Substitutions in a nanobody against rice phosphopantothenate--cysteine ligase 2

The target was phosphopantothenate--cysteine ligase 2 from Oryza sativa subsp. japonica: MAADPTTGGGEAESFFRAAPPLRDQDRVAGDLADFVARHSGSGGGGRLAGVVCVTSGGTTVPLEQRCVRYIDNFSSGQRGAASTEYFLKAGYAVIFIYRRGSKQPYCRFLPEDSFLDLFELGEESDIQVPESHAAVVKTAIRNYRKAIDEGLLLKLPFTTIFEYLQLLQMVGTAMNCLGRQGMFYLAAAVSDFYVPWESMAKHKIESASGPLNMQLNQVPKMLFILRKQWAPSAFCVSFKLETDPDILLQKAEAALRKYGMNVVVANELANYKDVVVMVTSNGRTTVRRPSKEDDVEEQLIDLLVEMHSEHIMQLNQDVHKLT

The starting nanobody, numbered sequentially and not by an antibody scheme, was: EVQLVESGGGVVQPGGSLRLSCAASGFTFSTYALYWYRQAAGIERELIASIYRGGYTNYVDSVKGRFTISRDNSENTMYLQMNSLRAEDTGLYYCATPYWLSGKYTDYWGQGTLVTVSS

Backbone model:
């Protein structure tokens, strides 16, 4: 009987052992257990909906234990926020692991620098939404309140690579009991390197000391661990973003095989809002938005839901291999 | 140190009842999911029941309606009430939890308690 043959602790074990404690771990663990149990379903009661973990935004790598400086893998969170809206529309329950300050579901239209433009004072100083925004704001409120009040959306914030991976481990493990009904939609921009917590200076590093030398360790390949250990039956979707279209699909196909992903979504940096290519073991499917006013995520999610439905049903054509 | 200790196993006639207990220590019992597994001779362990923080439960089809999982957070103890026992229920019964401590994932298991259903 083989446990992991690297019993002295793999890179993943070392990473988690060295990580600072996740704030609110017990509350997060409880919220996950309740959320998963609500949606694991008696087999007879509901539509065949899935539970999806959407990751969104970018991780930071702290450079000091008690400072504000960090290396940022920037992402606005647009892909994850939009996708969450479409997963919810499709009848999924969503666990949304997101970078603090990134785009949020149903709030993507909000003007960042002019938030007060959404409001005006009416009679007797009543707060109102101008007619020009009323329909959009009403729809956003209605959809958001439904998702929260019906227990369909669980939001888990992160900032650092440590928080992200600790949350991913917790969610992956909690969703394992869902088997094939679980999906991972891993759209977050995740750092490839980190500074080990115990190696960090406790206080701000002063720039007047000359060149800064830091040891960066590779972040463990958590997609591999997710697929092999935490949730092996789940439907897994990952993303590749490249500037060079000539190598993009080659890298997406390599990632599909290397990590055992069900789908790798390939994006070119220049046009990622307009077109994506879904890479599967069965080939490639190009998804284009009809116009600049549409989200590419709408059709992308529709196709992923269809593929996930097939994954859940798992055709049993050849359990008895044809002889 | 996380510990799980099962008790309550024994010999029982078909149609009879047993109540298994799993006493837990060394972790924040009330916040974690807990599981019962069963292992018949020569067969891999099978998850048969689970209970979550919110009190939600799941069962494998073969025990639905006959087995009831419950927990008492004040006593740090999980239970499995087994009614209408059948010969195929014979096996070792384990409790388990996947516990998170200081950023480390670990599966903890009890040593098992034997249930024998025989005429």
């Amino acid at each position: 009987m083989a446990a992991d043959p690297t019993t002295g602790g793999g890179e993943a074990e070392s990473f988690f052992r060295a990580a600072p404690p996740l704030r609110d771990q017990d509350r997060v663990a409880g919220d996950l257990a309740d959320f998963v149990a609500r949606h694991s379903g008696s087999g007879g009661g509901g539509r065949l909906a899935g539970v999806v973990c959407v990751t969104s935004g970018g991780t930071t790598v702290p450079l000091e234990q008690r400072c504000v400086r960090y290396i940022d893998n920037f992402s606005s969170g647009q892909r994850g926020a939009a996708s969450t809206e479409y997963f919810l529309k499709a009848g999924y329950a969503v666990i949304f692991i997101y970078r603090r300050g990134s785009k949020q579901p149903y709030c993507r239209f909000l003007p960042e620098d002019s938030f007060l433009d959404l409001f005006e004072l009416g009679e007797e100083s009543d707060i109102q939404v101008p007619e020009s925004h009323a329909a959009v704001v009403k729809t956003a409120i209605r959809n958001y309140r439904k998702a929260i009040d019906e227990g369909l959306l669980l939001k888990l914030p992160f900032t650092t690579i440590f928080e992200y991976l600790q949350l991913l481990q917790m969610v992956g493990t909690a969703m394992n009991c869902l088997g094939r009904q679980g999906m991972f939609y891993l759209a977050a921009a995740v750092s490839d390197f980190y500074v080990p917590w115990e190696s960090m200076a406790k206080h701000k590093i002063e720039s007047a000391s000359g060149p800064l030398n830091m040891q960066l360790n590779q972040v463990p390949k958590m997609l591999f661990i997710l697929r092999k250990q935490w949730a092996p039956s789940a439907f897994c979707v990952s993303f590749k973003l490249e500037t060079d279209p000539d190598i993009l699909l080659q890298k997406a196909e390599a990632a599909l095989r290397k990590y055992g992903m069900n789908v790798v979504v390939a994006n070119e940096l220049a046009n990622y809002k307009d077109v994506v290519v879904m890479v599967t073991s069965n080939g490639r499917t190009t998804v284009r938005r009809p116009s600049k006013e549409d989200d590419v995520e709408e059709q992308l999610i529709d196709l992923l839901v269809e593929m996930h439905s097939e994954h859940i049903m798992q055709l049993n054509q050849d359990v008895h291999k044809l002889t | 140190e996380v510990q799980l200790v099962e008790s309550g196993g024994g010999v029982v006639q078909p149609g009879g009842s047993l109540r298994l207990s799993c006493a837990a220590s060394g972790f924040t019992f009330s916040t974690y999911a807990l599981y019962w597994y069963r292992q018949a001779a020569g067969i891999e362990r099978e998850l048969i029941a689970s209970i979550y923080r919110g009190g939600y439960t799941n069962y494998v089809d073969s025990v639905k309606g006959r087995f009831t999982i419950s927990r008492d957070n004040s006593e740090n103890t999980m239970y499995l009430q087994m009614n209408s026992l059948r010969a195929e229920d014979t096996g070792l019964y384990y409790c388990a939890t996947p516990y998170w401590l200081s950023g480390k994932y670990t599966d903890y298991w009890g040593q098992g308690t034997l249930v024998t259903v025989s005429s």

All structures and outcomes here came from computation, and none was measured in an experiment.

1. The first round put Y56S/Y99F/T106E into the binder, changing Tyr56 in CDR2 and Tyr99 and Thr106 in CDR3. The starting design had no reliable placement on the target, so I could not say what these residues touched. With the three substitutions, the predicted association seemed to stay just as poor. The variant did not settle on a site either, and the starting design remained the current lead.

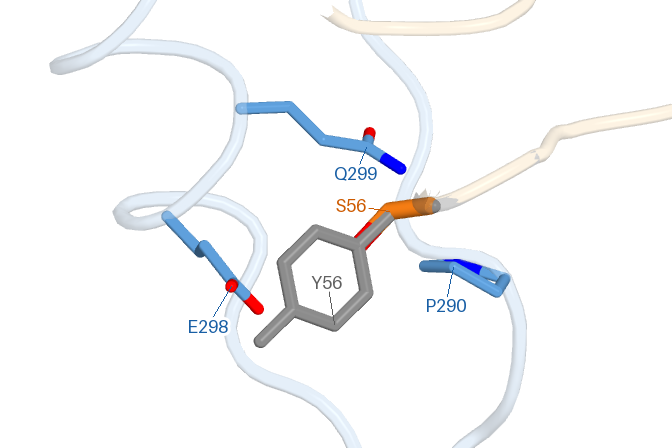
Y56S, with the old binder laid onto the new pose, showing the old side chain in gray, the new one in orange and target Pro290, Glu298 and Gln299 in blue. These views use one predicted model apiece and draw its polar contacts as dashes; the text counts only contacts that most of the models share.

2. G54S/Y56S/T106E repeated two of those substitutions and added a small polar side chain in place of Gly54 in CDR2, again with no dependable starting contacts. The predicted interface was likely as poor as that of the current lead. Its placement was still too uncertain to interpret, and nothing was carried forward.

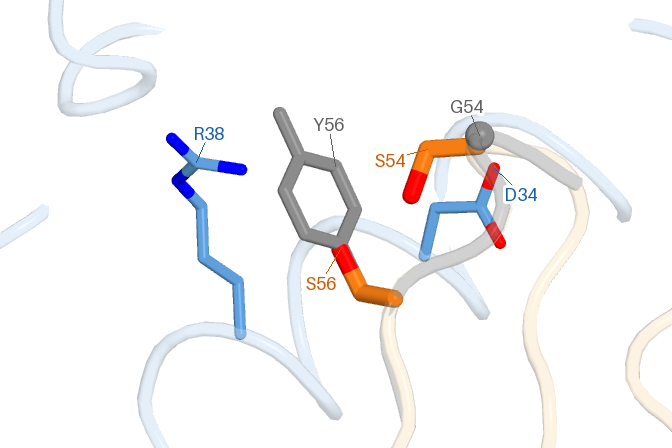
G54S and Y56S near target Asp34 and Arg38, with the old binder laid onto the new pose.

3. Y56S/Y105W/T106E combined the same pair with a larger aromatic ring in place of CDR3 Tyr105, whose contacts were also unknown. This set was expected to raise affinity, and it became the current lead. The binder now had a defined site. Its Trp105 lay against target Ala29, Leu32 and Ala33 on one helix and Met170, Thr173 and Ala174 on another, with hydrogen bonds to Thr173 and the Met170 backbone. Binder Ser56 hydrogen-bonded to target Arg38, while Glu106 found no lasting partner. I suspected that the indole anchored the binder in this mostly nonpolar patch, since the other two substitutions had appeared twice without benefit, but this round did not isolate it.

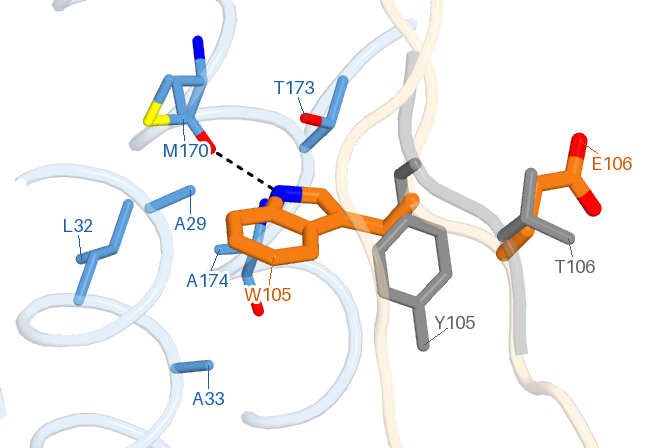
Y105W and T106E with target Ala29, Leu32, Ala33, Met170, Thr173 and Ala174, the old binder superimposed on the new pose.

4. S56D/N58Y/W105Y changed binder Ser56, which bonded to target Arg38, Asn58, which had no regular contact, and Trp105, which spanned the two helices. My guess from the predictions was that the combination weakened binding, and it was dropped. The binder no longer had a reliable placement. Loss of the indole was a plausible cause, though either CDR2 substitution could have contributed.

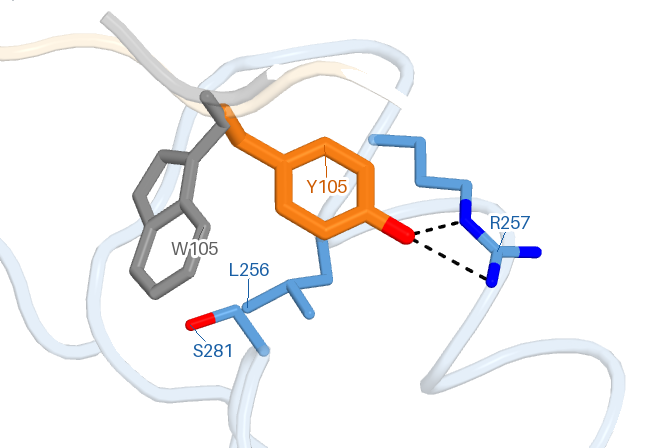
W105Y with target Leu256, Arg257 and Ser281, the old binder laid onto the new pose.

5. S56E/W105Y again replaced the serine bonded to target Arg38 and the tryptophan between the helices, this time leaving binder Asn58 alone. What it did, basically, was reduce predicted binding, so the current lead stayed. The pose again became uncertain, which showed that N58Y was not needed for that to happen. An acid at position 56 and a smaller ring at 105 both remained possible explanations.

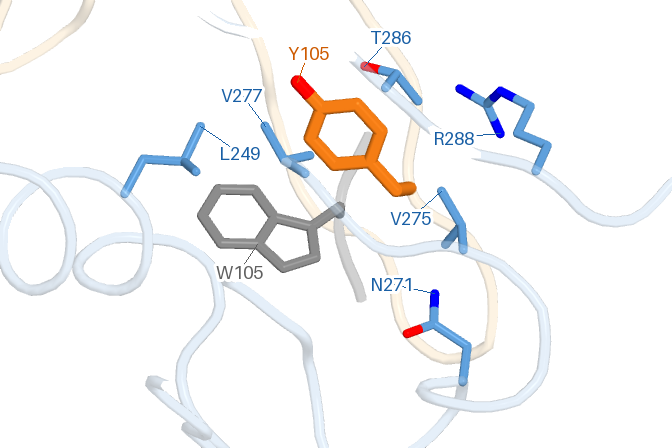
W105Y with target Leu249, Asn271, Val275, Val277, Thr286 and Arg288, the old binder overlaid on the new pose.

6. A33V/N58K/S102E made one substitution in each CDR. Binder Ala33 had only grazed target Asp34, and Asn58 and Ser102 had no consistent contacts. The variant showed far better predicted binding and became the current lead. Val33 rested against target Asp34 and Ala37, Lys58 just reached target Ser40, and Glu102 had no stable partner. Elsewhere in CDR1, Thr28 gained hydrogen bonds to target Asp26, including one through its backbone, and Thr31 settled against target Gly30. Valine may have filled a gap and helped seat CDR1 along the helix, but the gain belonged to the three substitutions together.

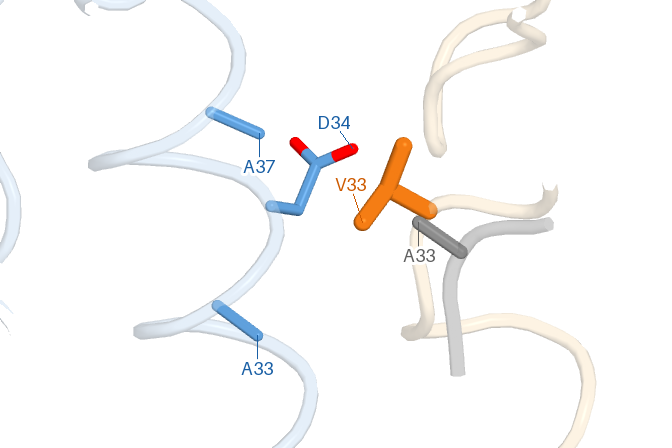
Binder A33V beside target Ala33, Asp34 and Ala37.

7. W105Y was then made alone, replacing the indole that contacted both helices and bonded to target Met170 and Thr173. With this substitution, the modelled association seemed to deteriorate, and tryptophan was kept. Tyr105 occupied much the same patch and hydrogen-bonded to the backbone of target Ala29, but it lost both original hydrogen bonds and its contact with Thr173. New contacts elsewhere, including binder Trp100 against Thr173, did not compensate. The larger indole, with its ring NH, probably suited the shape and polar groups of this site better than a phenol did.

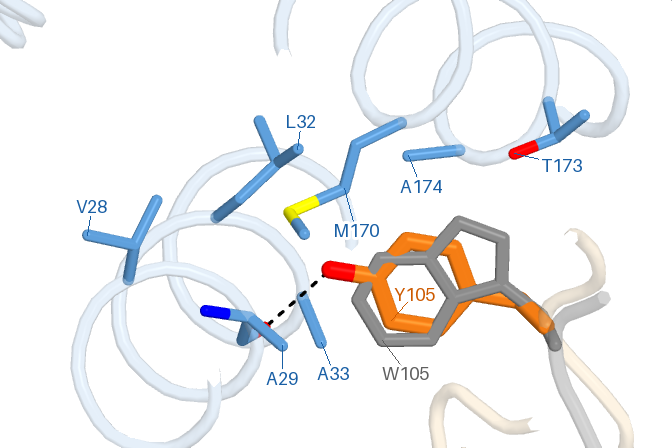
W105Y among target Val28, Ala29, Leu32, Ala33, Met170, Thr173 and Ala174.

8. T31R/E102G replaced binder Thr31, which lay against target Gly30, and Glu102, which had no regular partner. The predicted interface was likely about equal to that of the current lead, and the pair was not adopted. Arg31 kept the Gly30 contact and formed a salt bridge with target Asp31, but it also came close to the positive charge of target Arg27. Gly102 made no lasting contact. Repulsion may have offset the salt bridge, or a more flexible CDR3 may have hidden a gain.

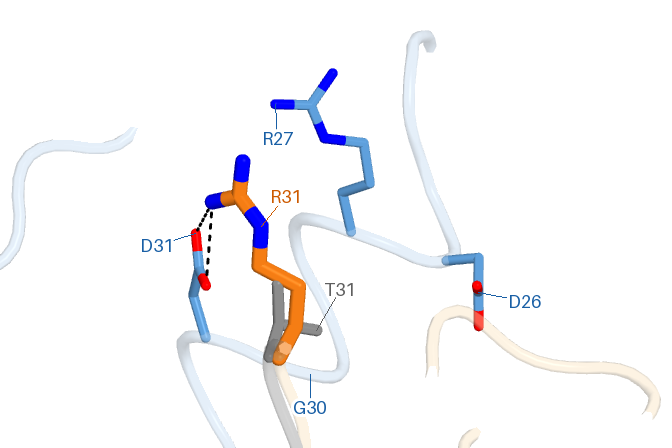
T31R beside target Asp26, Arg27, Gly30 and Asp31.

9. W100T/W105S exchanged both CDR3 tryptophans for small polar residues. Trp100 had leaned on target Gln25, Gln169 and Met170, while Trp105 filled the neighbouring patch. The pair was expected to lower affinity sharply and was discarded. No dependable pose remained, probably because threonine and serine could not cover the surface that two indoles had buried. The separate cost of losing Trp100 was not established.

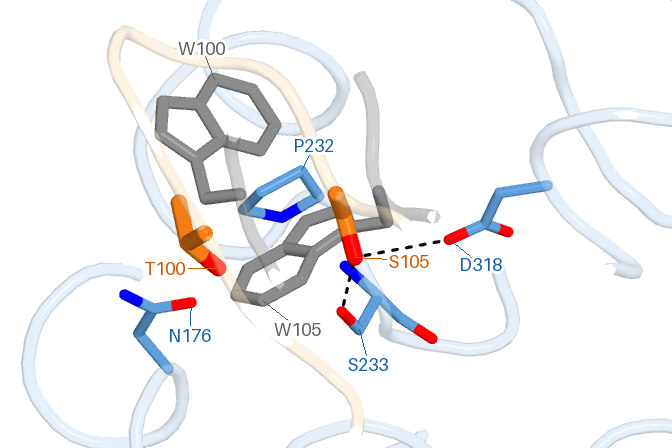
W100T and W105S with target Asn176, Pro232, Ser233 and Asp318, the old binder laid onto the new pose.

10. T31R/G54E changed binder Thr31, still against target Gly30, together with Gly54, which only brushed target Arg38. My reading of the prediction was that this strengthened binding, and the variant became the current lead. Arg31 formed its salt bridge with target Asp31 and lay against Arg27 and Gly30, while Glu54 formed a salt bridge with Arg38. Each also had a like charge nearby on the target, Arg27 for Arg31 and Asp34 for Glu54, so attraction apparently outweighed repulsion. The contrast with round 8 pointed toward Glu54, although this variant also retained Glu102, and G54E was never tried alone.

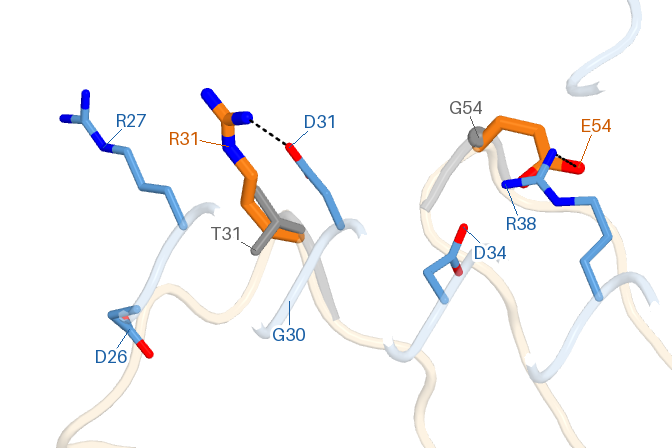
T31R and G54E along target Asp26, Arg27, Gly30, Asp31, Asp34 and Arg38.

11. Y52F/S56T removed the hydroxyl from binder Tyr52, which covered target Asp34, Ala37 and Arg38, and added a methyl to Ser56, which by then had no steady contact. Basically, this left predicted binding as it was, and the current lead stood. Phe52 covered the same three residues, Thr56 skimmed Arg38, and binder Lys58 gained a hydrogen bond to the Arg38 backbone. Both substitutions were conservative, and the preserved ring contacts probably explained the similar result.

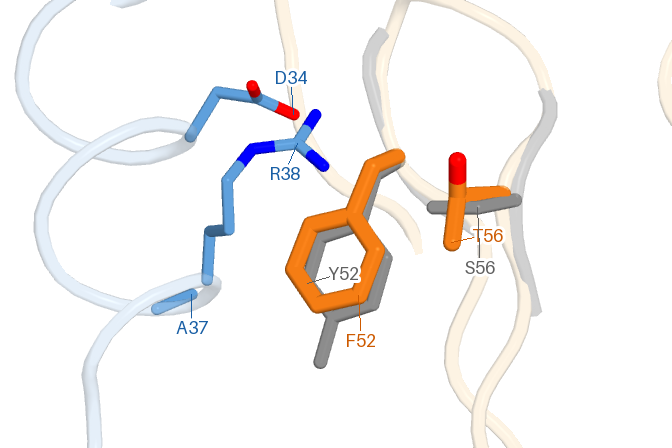
Y52F and S56T next to target Asp34, Ala37 and Arg38.

12. Y52F alone altered the same ring over target Asp34, Ala37 and Arg38. The variant showed essentially unchanged predicted binding and was not carried forward. Phenylalanine kept all three contacts. Binder Ser56 and Lys58 gained hydrogen bonds to Arg38 and its backbone, respectively, while Arg31 lost its packing against target Arg27. I inferred that the tyrosine hydroxyl added little here.

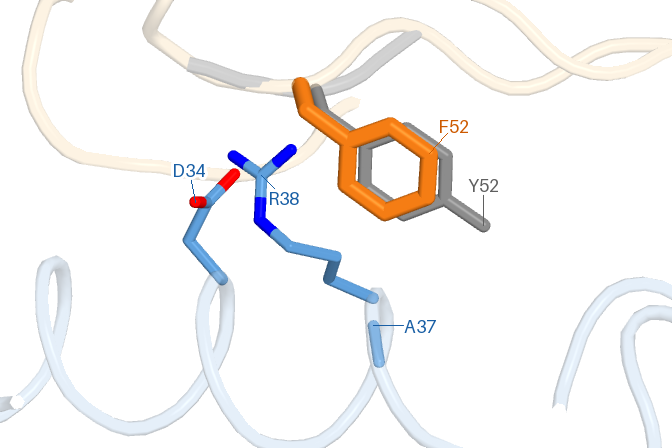
Y52F facing target Asp34, Ala37 and Arg38.

13. Y99R put a positive charge in place of CDR3 Tyr99, which had only a glancing contact with target Asp26. With it, the computed association seemed to hold, and the current lead was retained. Arg99 formed a salt bridge with Asp26, and CDR2 gained contacts with target Arg38 and Ser40, but binder Tyr52 lost its packing against target Asp34. Charged groups must shed some water to pair, which may explain why the new bridge brought no clear gain.

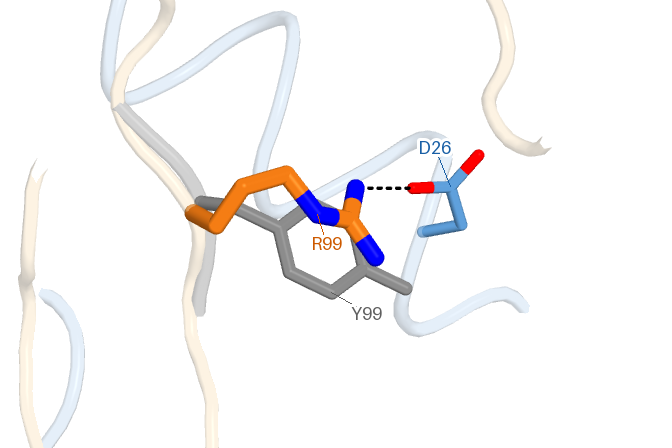
Y99R beside target Asp26.

14. S30D/Y52F placed an acid at CDR1 Ser30, which had no persistent contact, and again changed the ring over target Asp34, Ala37 and Arg38. The predicted interface was likely on a par with that of the current lead, so neither substitution was kept. Asp30 found no partner, and Phe52 preserved the ring contacts. Binder Ser56 and Lys58 gained hydrogen bonds, while Pro98 lost contact with target Ala33. Position 30 probably lay too far outside the interface for the charge to matter.

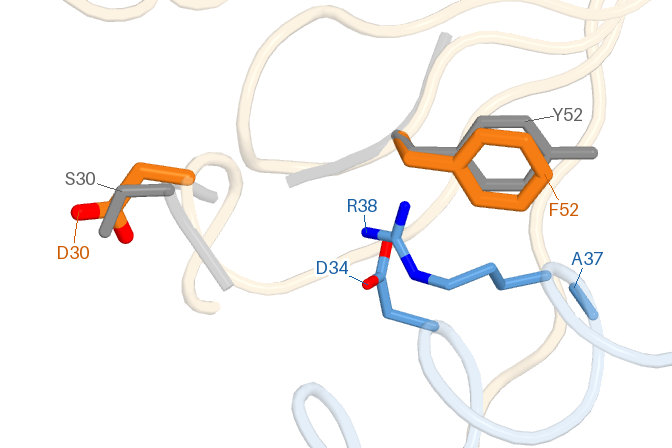
S30D and Y52F with target Asp34, Ala37 and Arg38.

The best design overall came from round 10 and carried T31R/A33V/G54E/Y56S/N58K/S102E/Y105W/T106E. It had a confidently modelled interface and was predicted to bind far better than the start: EVQLVESGGGVVQPGGSLRLSCAASGFTFSRYVLYWYRQAAGIERELIASIYREGSTKYVDSVKGRFTISRDNSENTMYLQMNSLRAEDTGLYYCATPYWLEGKWEDYWGQGTLVTVSS

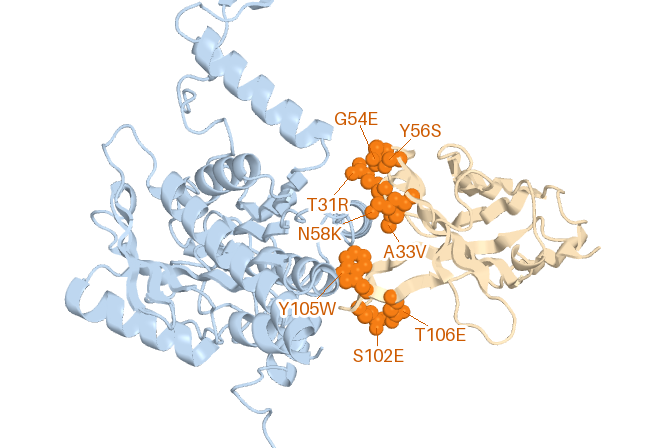
The whole final complex, with the target in pale blue, the binder in pale orange and side chains that differ from the start as orange spheres.

For this target, the predictions favored a tryptophan at binder position 105, spanning the helices around target Ala29 and Met170, with Trp100 beside it. Along the first helix, they favored a design with a compact hydrophobic valine at 33 and an aromatic ring at 52, where tyrosine and phenylalanine served about equally. Pro98 added packing against target Ala33.

The preferred polar arrangement had binder Thr28 and Tyr32 hydrogen-bonding to target Asp26, Arg31 and Arg53 pairing with target Asp31, and Glu54 pairing with target Arg38. Several of these residues were never varied, and the others arrived in combinations. Extra charge at binder position 30 or 99 offered no clear predicted benefit, and acids at 56 appeared only in poorer variants that also lacked Trp105. The clearest thing to avoid was a smaller side chain at 105, even tyrosine, with the largest predicted loss coming when both CDR3 tryptophans gave way to small polar residues.